Engineer: The target is an ArsR family transcriptional regulator from Gammaproteobacteria, possibly just one domain of it: MDNQHTIAIFEALSSVVRLDAFRLLVRMGKEGMVAGEMAKTLTVSPANLSFHLKALTQAGLLAVEQQGRFQRYRANIPVIVERIP

The starting binder is a nanobody (VHH): EVQLVESGGGLVQAGGSLRLSCAASGSISSILLVGWYRQAPGKQRVVVASINEDGSIDYSNSVKGRFTISRDNAKNTVYLQMNSLKPEDTAVYYCWLLLHSIKLYWGQGTQVTVSS

The predicted pose of the binder on its target:
């Protein structure tokens, strides 16, 4: 189980877009960032980013909150610190 | 390779204060996030505080208002000032460092014991 979660985390971070998205959200701290702003900042299409954010969220690396019609993402630092040996 | 060494732990009465230090050495070039976690006997490690490269800080709810994280980049040192200590704060405290490469390091830990 520990190895399976660790592999899933590294696989989720094995994309330049996903890695940059994760780094961006770590920098934003508890404030996080809405998906539309992330797409602009990372210079990627909203559709492309949506797939990447979904993969990061499925790996447990991000949390998402619906704020009206916007989705706000935050890095889930405990997953990294508490699970990677 | 990065090495982290914690210090400043000890035995203290409830309501007291301690200041933990974490000295980082080695190939430290690109820090994304640095912080502290603690682990009490028989329990899982829990992140306590973090500070990112821009200086933005986050605390767990259990320590917010009582603990303060800070850093001295010139000395590659991170601090945790712990005030109003409670017996439930008793744990081994570890600093950890996350590089931009997503490599994670932590030290050997320092024991904090808070007696009533």
């Amino acid at each position: 189980m520990d190895n399976q979660h660790t592999i899933a985390i590294f696989e989720a971070l094995s994309s330049v877009v996903r890695l940059d998205a994760f780094r961006l959200l770590v920098r934003m701290g508890k404030e996080g960032m809405v998906a539309g702003e992330m797409a602009k900042t990372l210079t990627v299409s909203p559709a492309n980013l949506s797939f990447h954010l979904k993969a990061l969220t499925q790996a447990g690396l991000l949390a998402v909150e619906q704020q009206g019609r916007f989705q706000r993402y935050r890095a889930n630092i405990p997953v990294i610190v508490e699970r990677i040996p | 390779e990065v090495q982290l060494v914690e210090s400043g732990g000890g035995l203290v009465q409830a309501g007291g204060s301690l200041r933990l230090s974490c000295a980082a050495s080695g190939s430290i070039s690109s820090i994304l996030l640095v912080g502290w976690y603690r682990q009490a006997p028989g329990k899982q490690r829990v992140v306590v505080a973090s500070i990112n490269e821009d200086g933005s800080i986050d605390y767990s709810n259990s320590v917010k208002g009582r603990f303060t994280i800070s850093r001295d980049n010139a000395k590659n040192t991170v601090y945790l000032q712990m005030n109003s200590l409670k017996p439930e704060d008793t744990a081994v405290y570890y600093c950890w460092l996350l590089l931009h490469s997503i490599k994670l390091y932590w030290g050997q830990g320092t024991q904090v014991t808070v007696s009533s």

Where does it sit?

Analyst: On a largely helical surface that includes the target's Phe22, Arg23, Val26, Arg27, Ile77, Val81 and Glu82. The nanobody meets it with all three CDR loops and several framework residues. Numbering is sequential along each chain, not an antibody scheme. Every structure and binding outcome here is computed, not measured. Each variant is built on and compared with the reference, the best design so far.

Engineer: The binder's Ile57, in CDR2, only grazes target Lys30. What does p.Ile57Thr do to predicted affinity?

Analyst: Raises it, and this variant becomes the reference. Thr57 still only grazes Lys30, while binder Leu104 gains contact with target Ile80. A small polar residue may suit this peripheral spot, but its own contacts don't explain the gain.

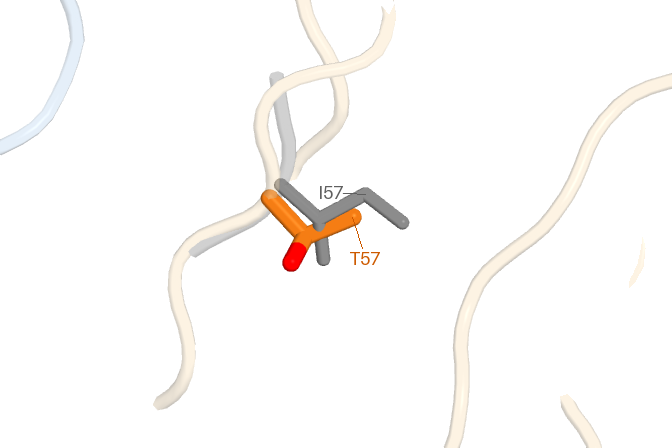
Close-up of p.Ile57Thr, with the old side chain gray and the new one orange; target residues, blue in these close-ups, are too distant to be drawn here. Only one of the repeated predictions is pictured each time, with dashes for its possible hydrogen bonds; only those that persist from model to model count as bonds in the text.

Engineer: In CDR3, His100 lies against target Arg23 and hydrogen-bonds to it through its own backbone. Would modelled binding be better or worse after p.His100Trp?

Analyst: Neither, it should be similar, so His100 stays. Tryptophan keeps both interactions, though binder Glu53 loses contact with target Arg27. A backbone bond needs no particular side chain, which may explain the tolerance.

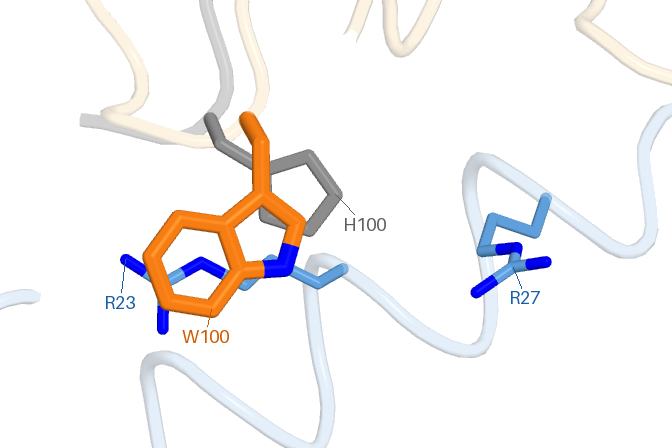
Close-up of p.His100Trp with target Arg23 and Arg27.

Engineer: Leu33 in CDR1 rests on target Val26 and Ile77. Tell me plainly whether p.Leu33Phe helps or harms predicted binding.

Analyst: Harms it badly. No reliable bound arrangement emerges, so there are no new contacts to describe. Phenylalanine is hydrophobic too, but its rigid ring is probably too bulky here.

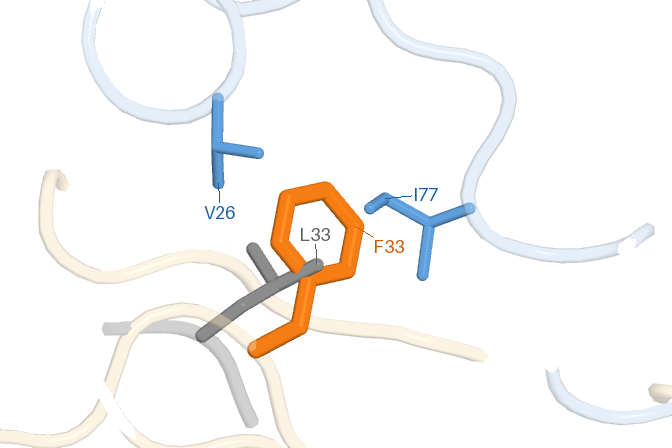
Close-up of p.Leu33Phe with target Val26 and Ile77.

Engineer: Take p.Leu32Phe, p.Asn52Asp, p.Thr57Glu and p.Leu104Trp together. On the target, Leu32 touches Arg23 and Val26, Asn52 hydrogen-bonds to the backbone of Val26 and Arg27, Thr57 brushes Lys30, and Leu104 covers Ile80 and Val81. What happens to expected affinity?

Analyst: It falls sharply, and the binder has no dependable placement. Two larger rings and two new negative charges offer several possible causes, which this variant cannot separate.

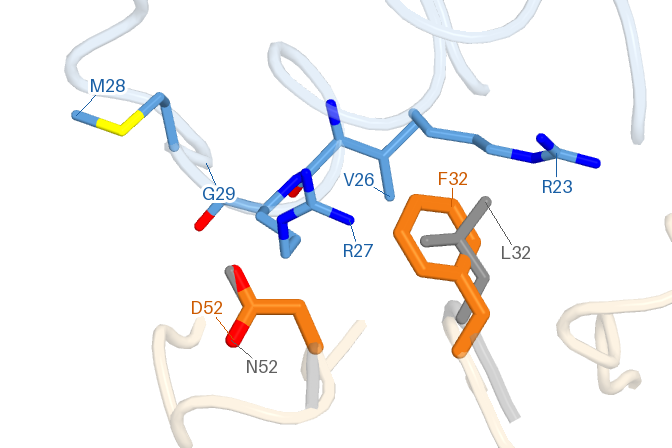
Close-up of p.Leu32Phe and p.Asn52Asp, laid onto the reference's pose, with target Arg23 and Val26 through Gly29.

Engineer: Another variant combines p.Leu33Tyr, p.Thr57Gln, p.Asp58Asn and p.His100Tyr. Leu33 sits on the target's Val26 and Ile77, Thr57 and Asp58 skim its Lys30, and His100 holds its Arg23. Better or worse in the prediction?

Analyst: Far worse, again without a trustworthy pose. The ring at 33 is a suspect, given the phenylalanine result, but the other mutations could contribute.

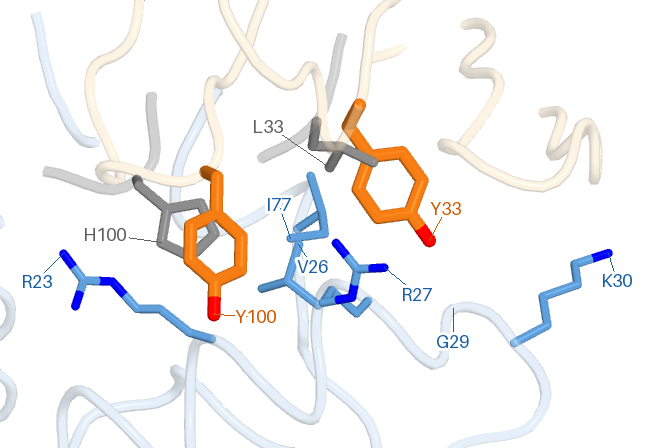
Close-up of p.His100Tyr and p.Leu33Tyr with target residues including Arg23, Val26 and Ile77.

Engineer: Binder Leu32, in CDR1, lies across target Arg23 and Val26. Does p.Leu32Asp alone help or harm computed binding?

Analyst: Harms it greatly. Asp32 touches target Arg27 instead of those two, and binder Glu53 loses its contact with Arg27. Nearby arginines might seem to invite an acid, but no salt bridge appears, and a short charged group is probably a poor cover for valine.

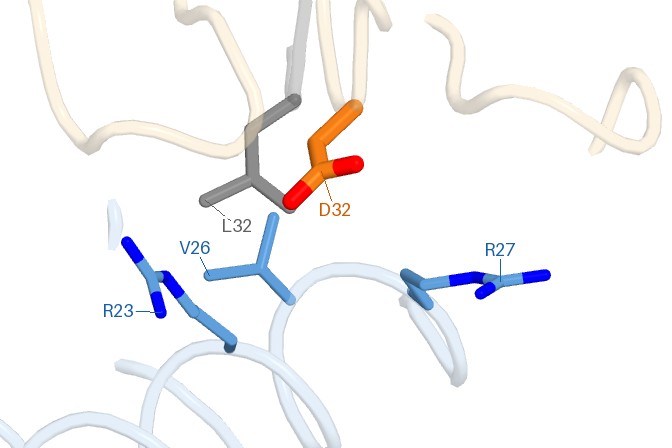
Close-up of p.Leu32Asp with target Arg23, Val26 and Arg27.

Engineer: What does p.Leu32Tyr, at that same contact with Arg23 and Val26, do to predicted affinity?

Analyst: Reduces it severely, leaving no credible docked position. Tyrosine has ample nonpolar surface, so the position seems to care about shape as well.

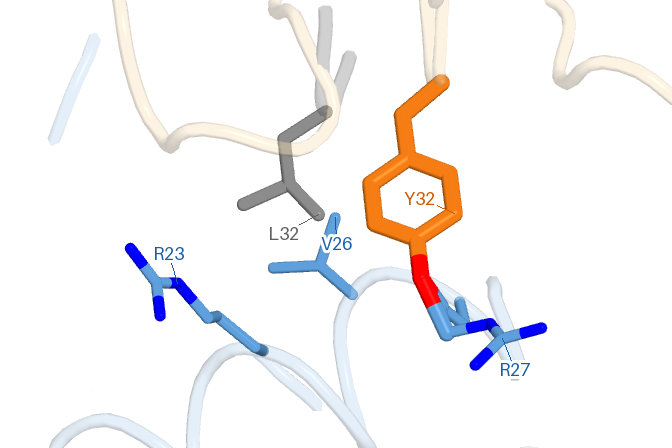
Close-up of p.Leu32Tyr with target Arg23, Val26 and Arg27.

Engineer: Asp58 in CDR2 hardly reaches target Lys30. Would the binder be expected to bind better or worse after p.Asp58Tyr?

Analyst: About the same, so the reference stands. Tyr58 leans on target Pro78, and binder Leu98 picks up target Ile80. There appears to be room for a ring, but added contact brings no clear benefit.

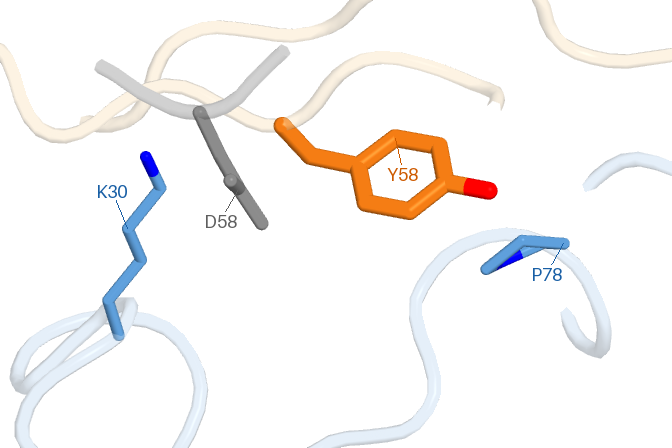
Close-up of p.Asp58Tyr with target Lys30 and Pro78.

Engineer: Asp54, also in CDR2, has only a glancing contact with target Arg27. Does p.Asp54Val help or harm modelled binding?

Analyst: Helps, and it joins Thr57 in the reference. Val54 is just as marginal against Arg27, while binder Asp58 now rests on target Lys30. Removing a charge with no firm partner might help, though the contacts leave the cause open.

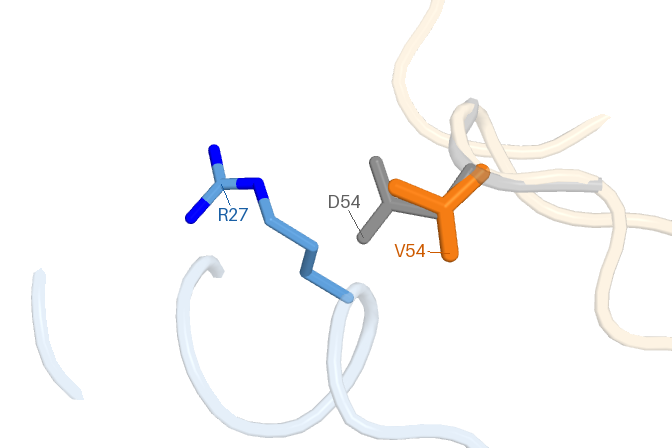
Close-up of p.Asp54Val with target Arg27.

Engineer: Consider p.Ile31Val, p.Leu33Ile, p.Ser56Leu and p.Ser101Thr. Ile31 has no lasting target contact and Leu33 sits on the target's Val26 and Ile77, while Ser56 and Ser101 brush its Gly29 and Arg23, respectively. What is the effect on predicted affinity?

Analyst: It rises, and all four are carried forward. Ile33 keeps both partners, Leu56 lightly touches target Arg27, Met28 and Gly29, and Val31 and Thr101 behave like their predecessors. Binder Leu98 gains target Ile80. No single mutation can take the credit, but position 33 evidently accommodates another aliphatic residue of leucine's size.

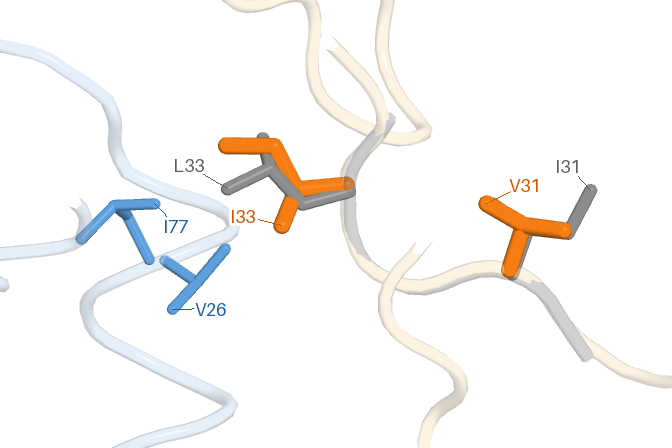
Close-up of p.Leu33Ile and p.Ile31Val with target Val26 and Ile77.

Engineer: Leu104 in CDR3 packs against target Val81. Is computed binding better or worse after p.Leu104Asn?

Analyst: Worse. Asn104 hydrogen-bonds to the backbone of target Ile84 but gives up Val81. Binder Val54 and Trp106 gain contact with Arg27 and Val81, respectively. However, binder Ile33 loses target Ile77, and binder Arg45 loses both its bond to Val81's backbone and its contact with Glu82. The new polar bond apparently cannot repay those losses.

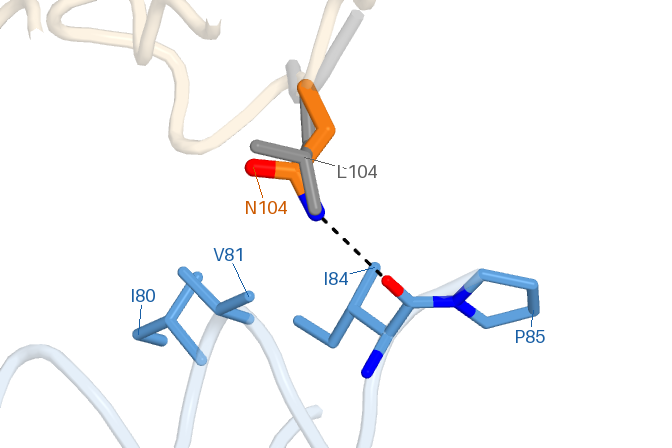
Close-up of p.Leu104Asn with target Ile80, Val81, Ile84 and Pro85.

Engineer: Now p.Leu32Ile, p.Leu56Met, p.Asp58Glu and p.Leu104Tyr. On the target, Leu32 meets Arg23 and Val26, Leu56 skims Arg27 through Gly29, Asp58 rests on Lys30, and Leu104 on Val81. Does the set help or harm predicted binding?

Analyst: Harms it heavily, despite attractive new contacts. Glu58 keeps Lys30, hydrogen-bonds to its backbone and forms a salt bridge with target Arg74. Met56 settles on Met28, and Tyr104 reaches Val81 and Ile84. Ile32 keeps Val26 but loses Arg23. That loss may matter, although no mutation is isolated here.

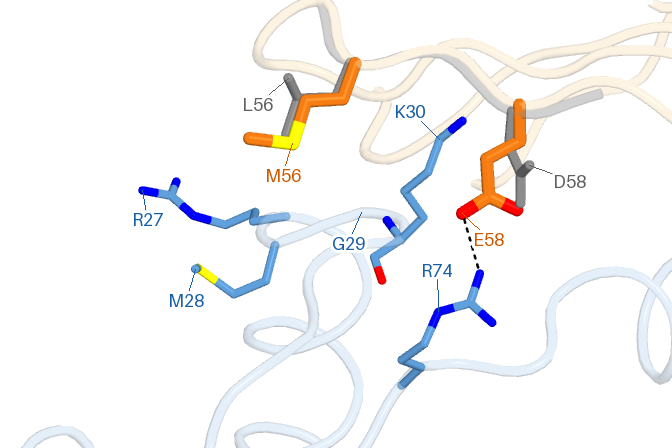
Close-up of p.Asp58Glu and p.Leu56Met with target Arg27 through Lys30, and Arg74.

Engineer: What do p.Leu32Phe, p.Ile33Asp, p.Leu98Thr and p.Thr101Met together do to expected affinity? Leu32 and Ile33 share the target's Val26 and touch its Arg23 and Ile77, respectively. Leu98 contacts its Ile80, and Thr101 grazes its Arg23.

Analyst: Reduce it drastically, and the complex cannot be placed with confidence. A ring at 32, a charge facing hydrophobic residues at 33 and less nonpolar surface at 98 are all plausible causes.

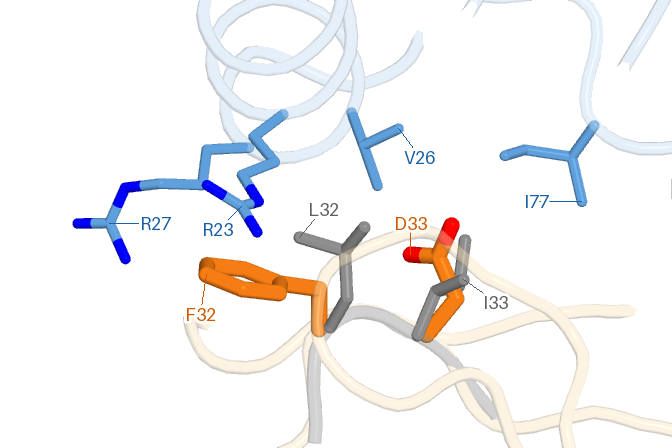
Close-up of p.Ile33Asp and p.Leu32Phe, laid onto the reference's pose, with target Arg23, Val26, Arg27 and Ile77.

Engineer: Asn52 in CDR2 hydrogen-bonds to the backbone of target Val26 and Arg27. Would modelled binding be better or worse with p.Asn52Asp alone?

Analyst: Much worse. Asp52 loses those bonds and merely brushes target Gly29. Binder Leu32, Ile33 and Glu53 lose Arg23, Val26 and Arg27, respectively, although binder Asp58 gains a salt bridge with Lys30. Asparagine's amide can donate hydrogen bonds to backbone carbonyls and a charged aspartate cannot, so the mutation likely removes an anchor for the surrounding loops.

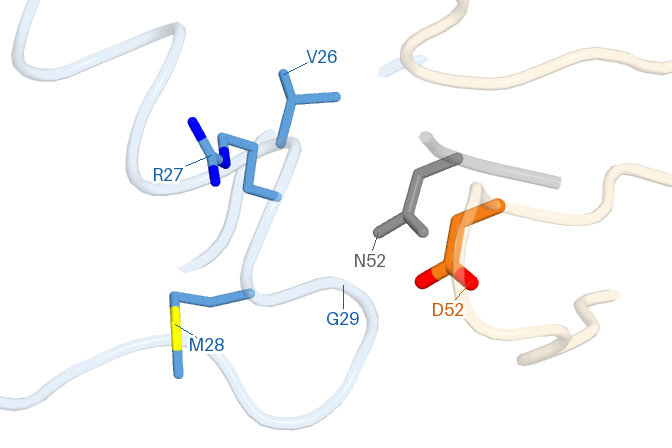
Close-up of p.Asn52Asp with target Val26, Arg27, Met28 and Gly29.

Engineer: Back to Leu32, against target Arg23 and Val26. Does p.Leu32Trp help or harm predicted binding?

Analyst: Harms it by a wide margin. Yet Trp32 keeps both partners and adds target Phe22, while binder Val54 replaces Glu53 against Arg27. These contacts don't explain the drop. Taken with aspartate and tyrosine, it suggests that leucine's particular size and shape matter.

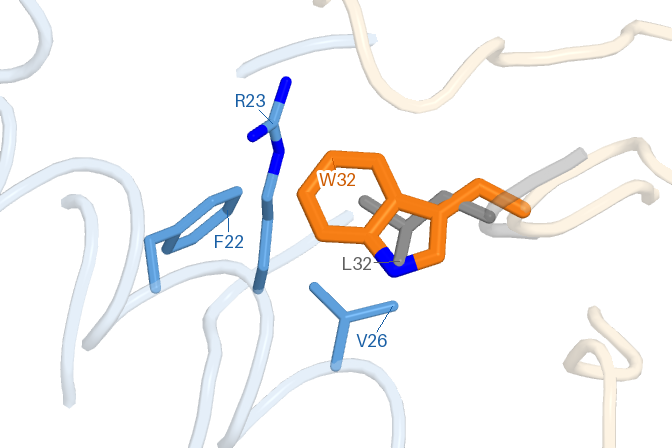
Close-up of p.Leu32Trp with target Phe22, Arg23 and Val26.

Engineer: Val34 in CDR1 has no persistent contact with the target. What does p.Val34Met do to computed affinity?

Analyst: Leaves it about where it is, so valine stays. Met34 makes no steady contact either, presumably because this side chain lies outside the interface.

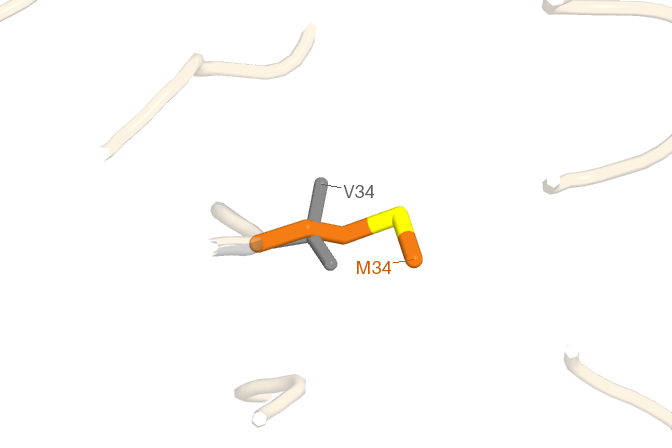
Close-up of p.Val34Met, with no target residue near enough to draw.

Engineer: Take p.Ile28Leu, p.Leu56Ser, p.Asp58Ser and p.Leu104Phe. Ile28 has no steady partner. Leu56 brushes the target's Arg27 through Gly29, Asp58 meets its Lys30, and Leu104 its Val81. Is expected binding better or worse?

Analyst: Worse, and the binder shifts on the target. Phe104 keeps Val81 and reaches target Ile7, adding a backbone-to-backbone hydrogen bond there. Ser56 and Ser58 only graze Gly29 and Lys30, Leu28 remains unengaged, and binder Leu98 loses Ile80. Thinner CDR2 contact or the larger ring could be responsible.

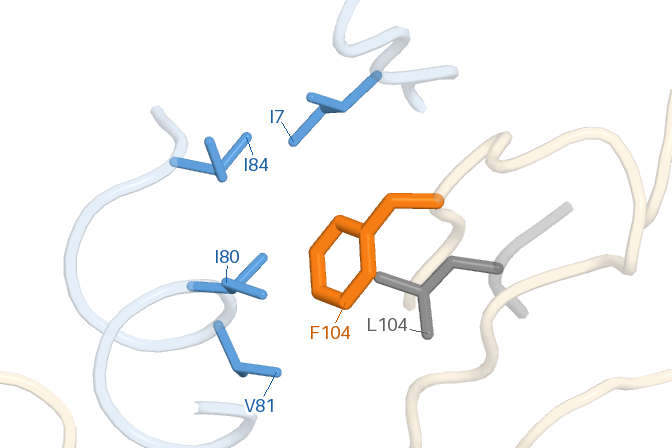
Close-up of p.Leu104Phe with target Ile7, Ile80, Val81 and Ile84.

Engineer: Binder Thr57 just brushes target Lys30. Does p.Thr57Asp help or harm predicted binding?

Analyst: Neither, really, and Thr57 is kept. Asp57 stays at the fringe of Lys30 with no salt bridge, probably too loosely placed for the opposite charges to pay off.

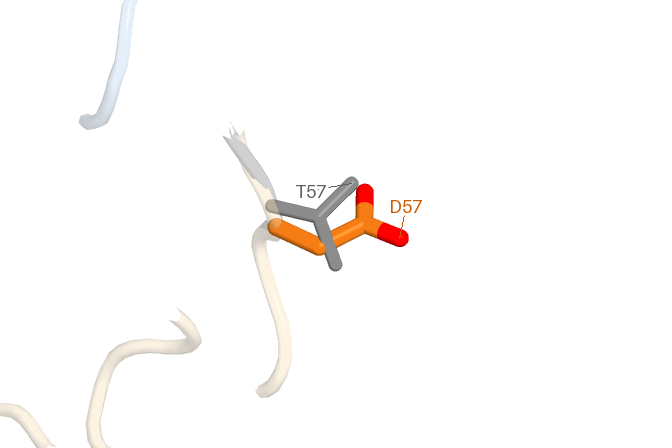
Close-up of p.Thr57Asp, with no target residue near enough to draw.

Engineer: His100 has its backbone hydrogen bond to target Arg23. What does p.His100Pro do to modelled affinity?

Analyst: Leaves it essentially alone, so histidine remains. Pro100 keeps the bond. Proline has no backbone NH, so the carbonyl is presumably the partner, which fits the tolerance for tryptophan too.

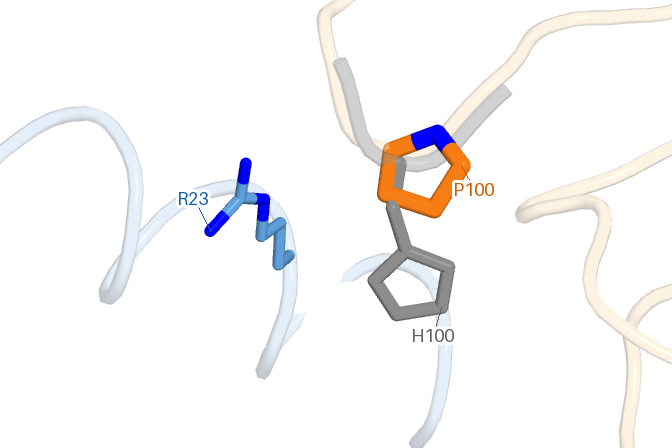
Close-up of p.His100Pro with target Arg23.

Engineer: Which design comes out best overall?

Analyst: The reference carrying p.Ile31Val, p.Leu33Ile, p.Asp54Val, p.Ser56Leu, p.Ile57Thr and p.Ser101Thr. It is predicted to bind far better than the start, with a confidently modelled interface: EVQLVESGGGLVQAGGSLRLSCAASGSISSVLIVGWYRQAPGKQRVVVASINEVGLTDYSNSVKGRFTISRDNAKNTVYLQMNSLKPEDTAVYYCWLLLHTIKLYWGQGTQVTVSS

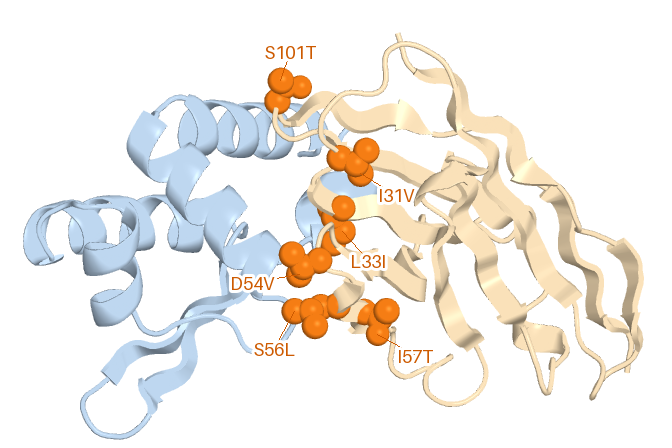
The whole final complex, with the target pale blue, the binder pale orange and the side chains that differ from the start as orange spheres.

Engineer: What does this target want from a binder?

Analyst: The predictions favor medium-sized aliphatic side chains around the target's Val26: leucine at binder position 32, also touching Arg23, and leucine or isoleucine at 33, also touching Ile77. Beside them, they favor asparagine at 52 to hydrogen-bond to the target backbone.

The target's Ile77, Ile80 and Val81 form a hydrophobic surface covered by the binder's Tyr37, Val47, Trp96, Leu98 and Leu104, and leucine is preferred to asparagine at 104. Binder Arg45 bonds to the backbone of Val81 and Ile84, Glu53 forms a salt bridge with Arg27, Ile102 covers Leu19 and Phe22, and Trp106 meets Pro85. Apart from Leu104, none of these is changed on its own, so their roles rest on the modelled structure.

The edges are more forgiving. Position 100 seems to work through its backbone, 58 accepts aspartate or tyrosine, and the predicted gains from single mutations come from valine at 54 and threonine at 57. The predictions argue against rings at 32 or 33, aspartate at 32 or 52, and giving up established packing for a new hydrogen bond or salt bridge.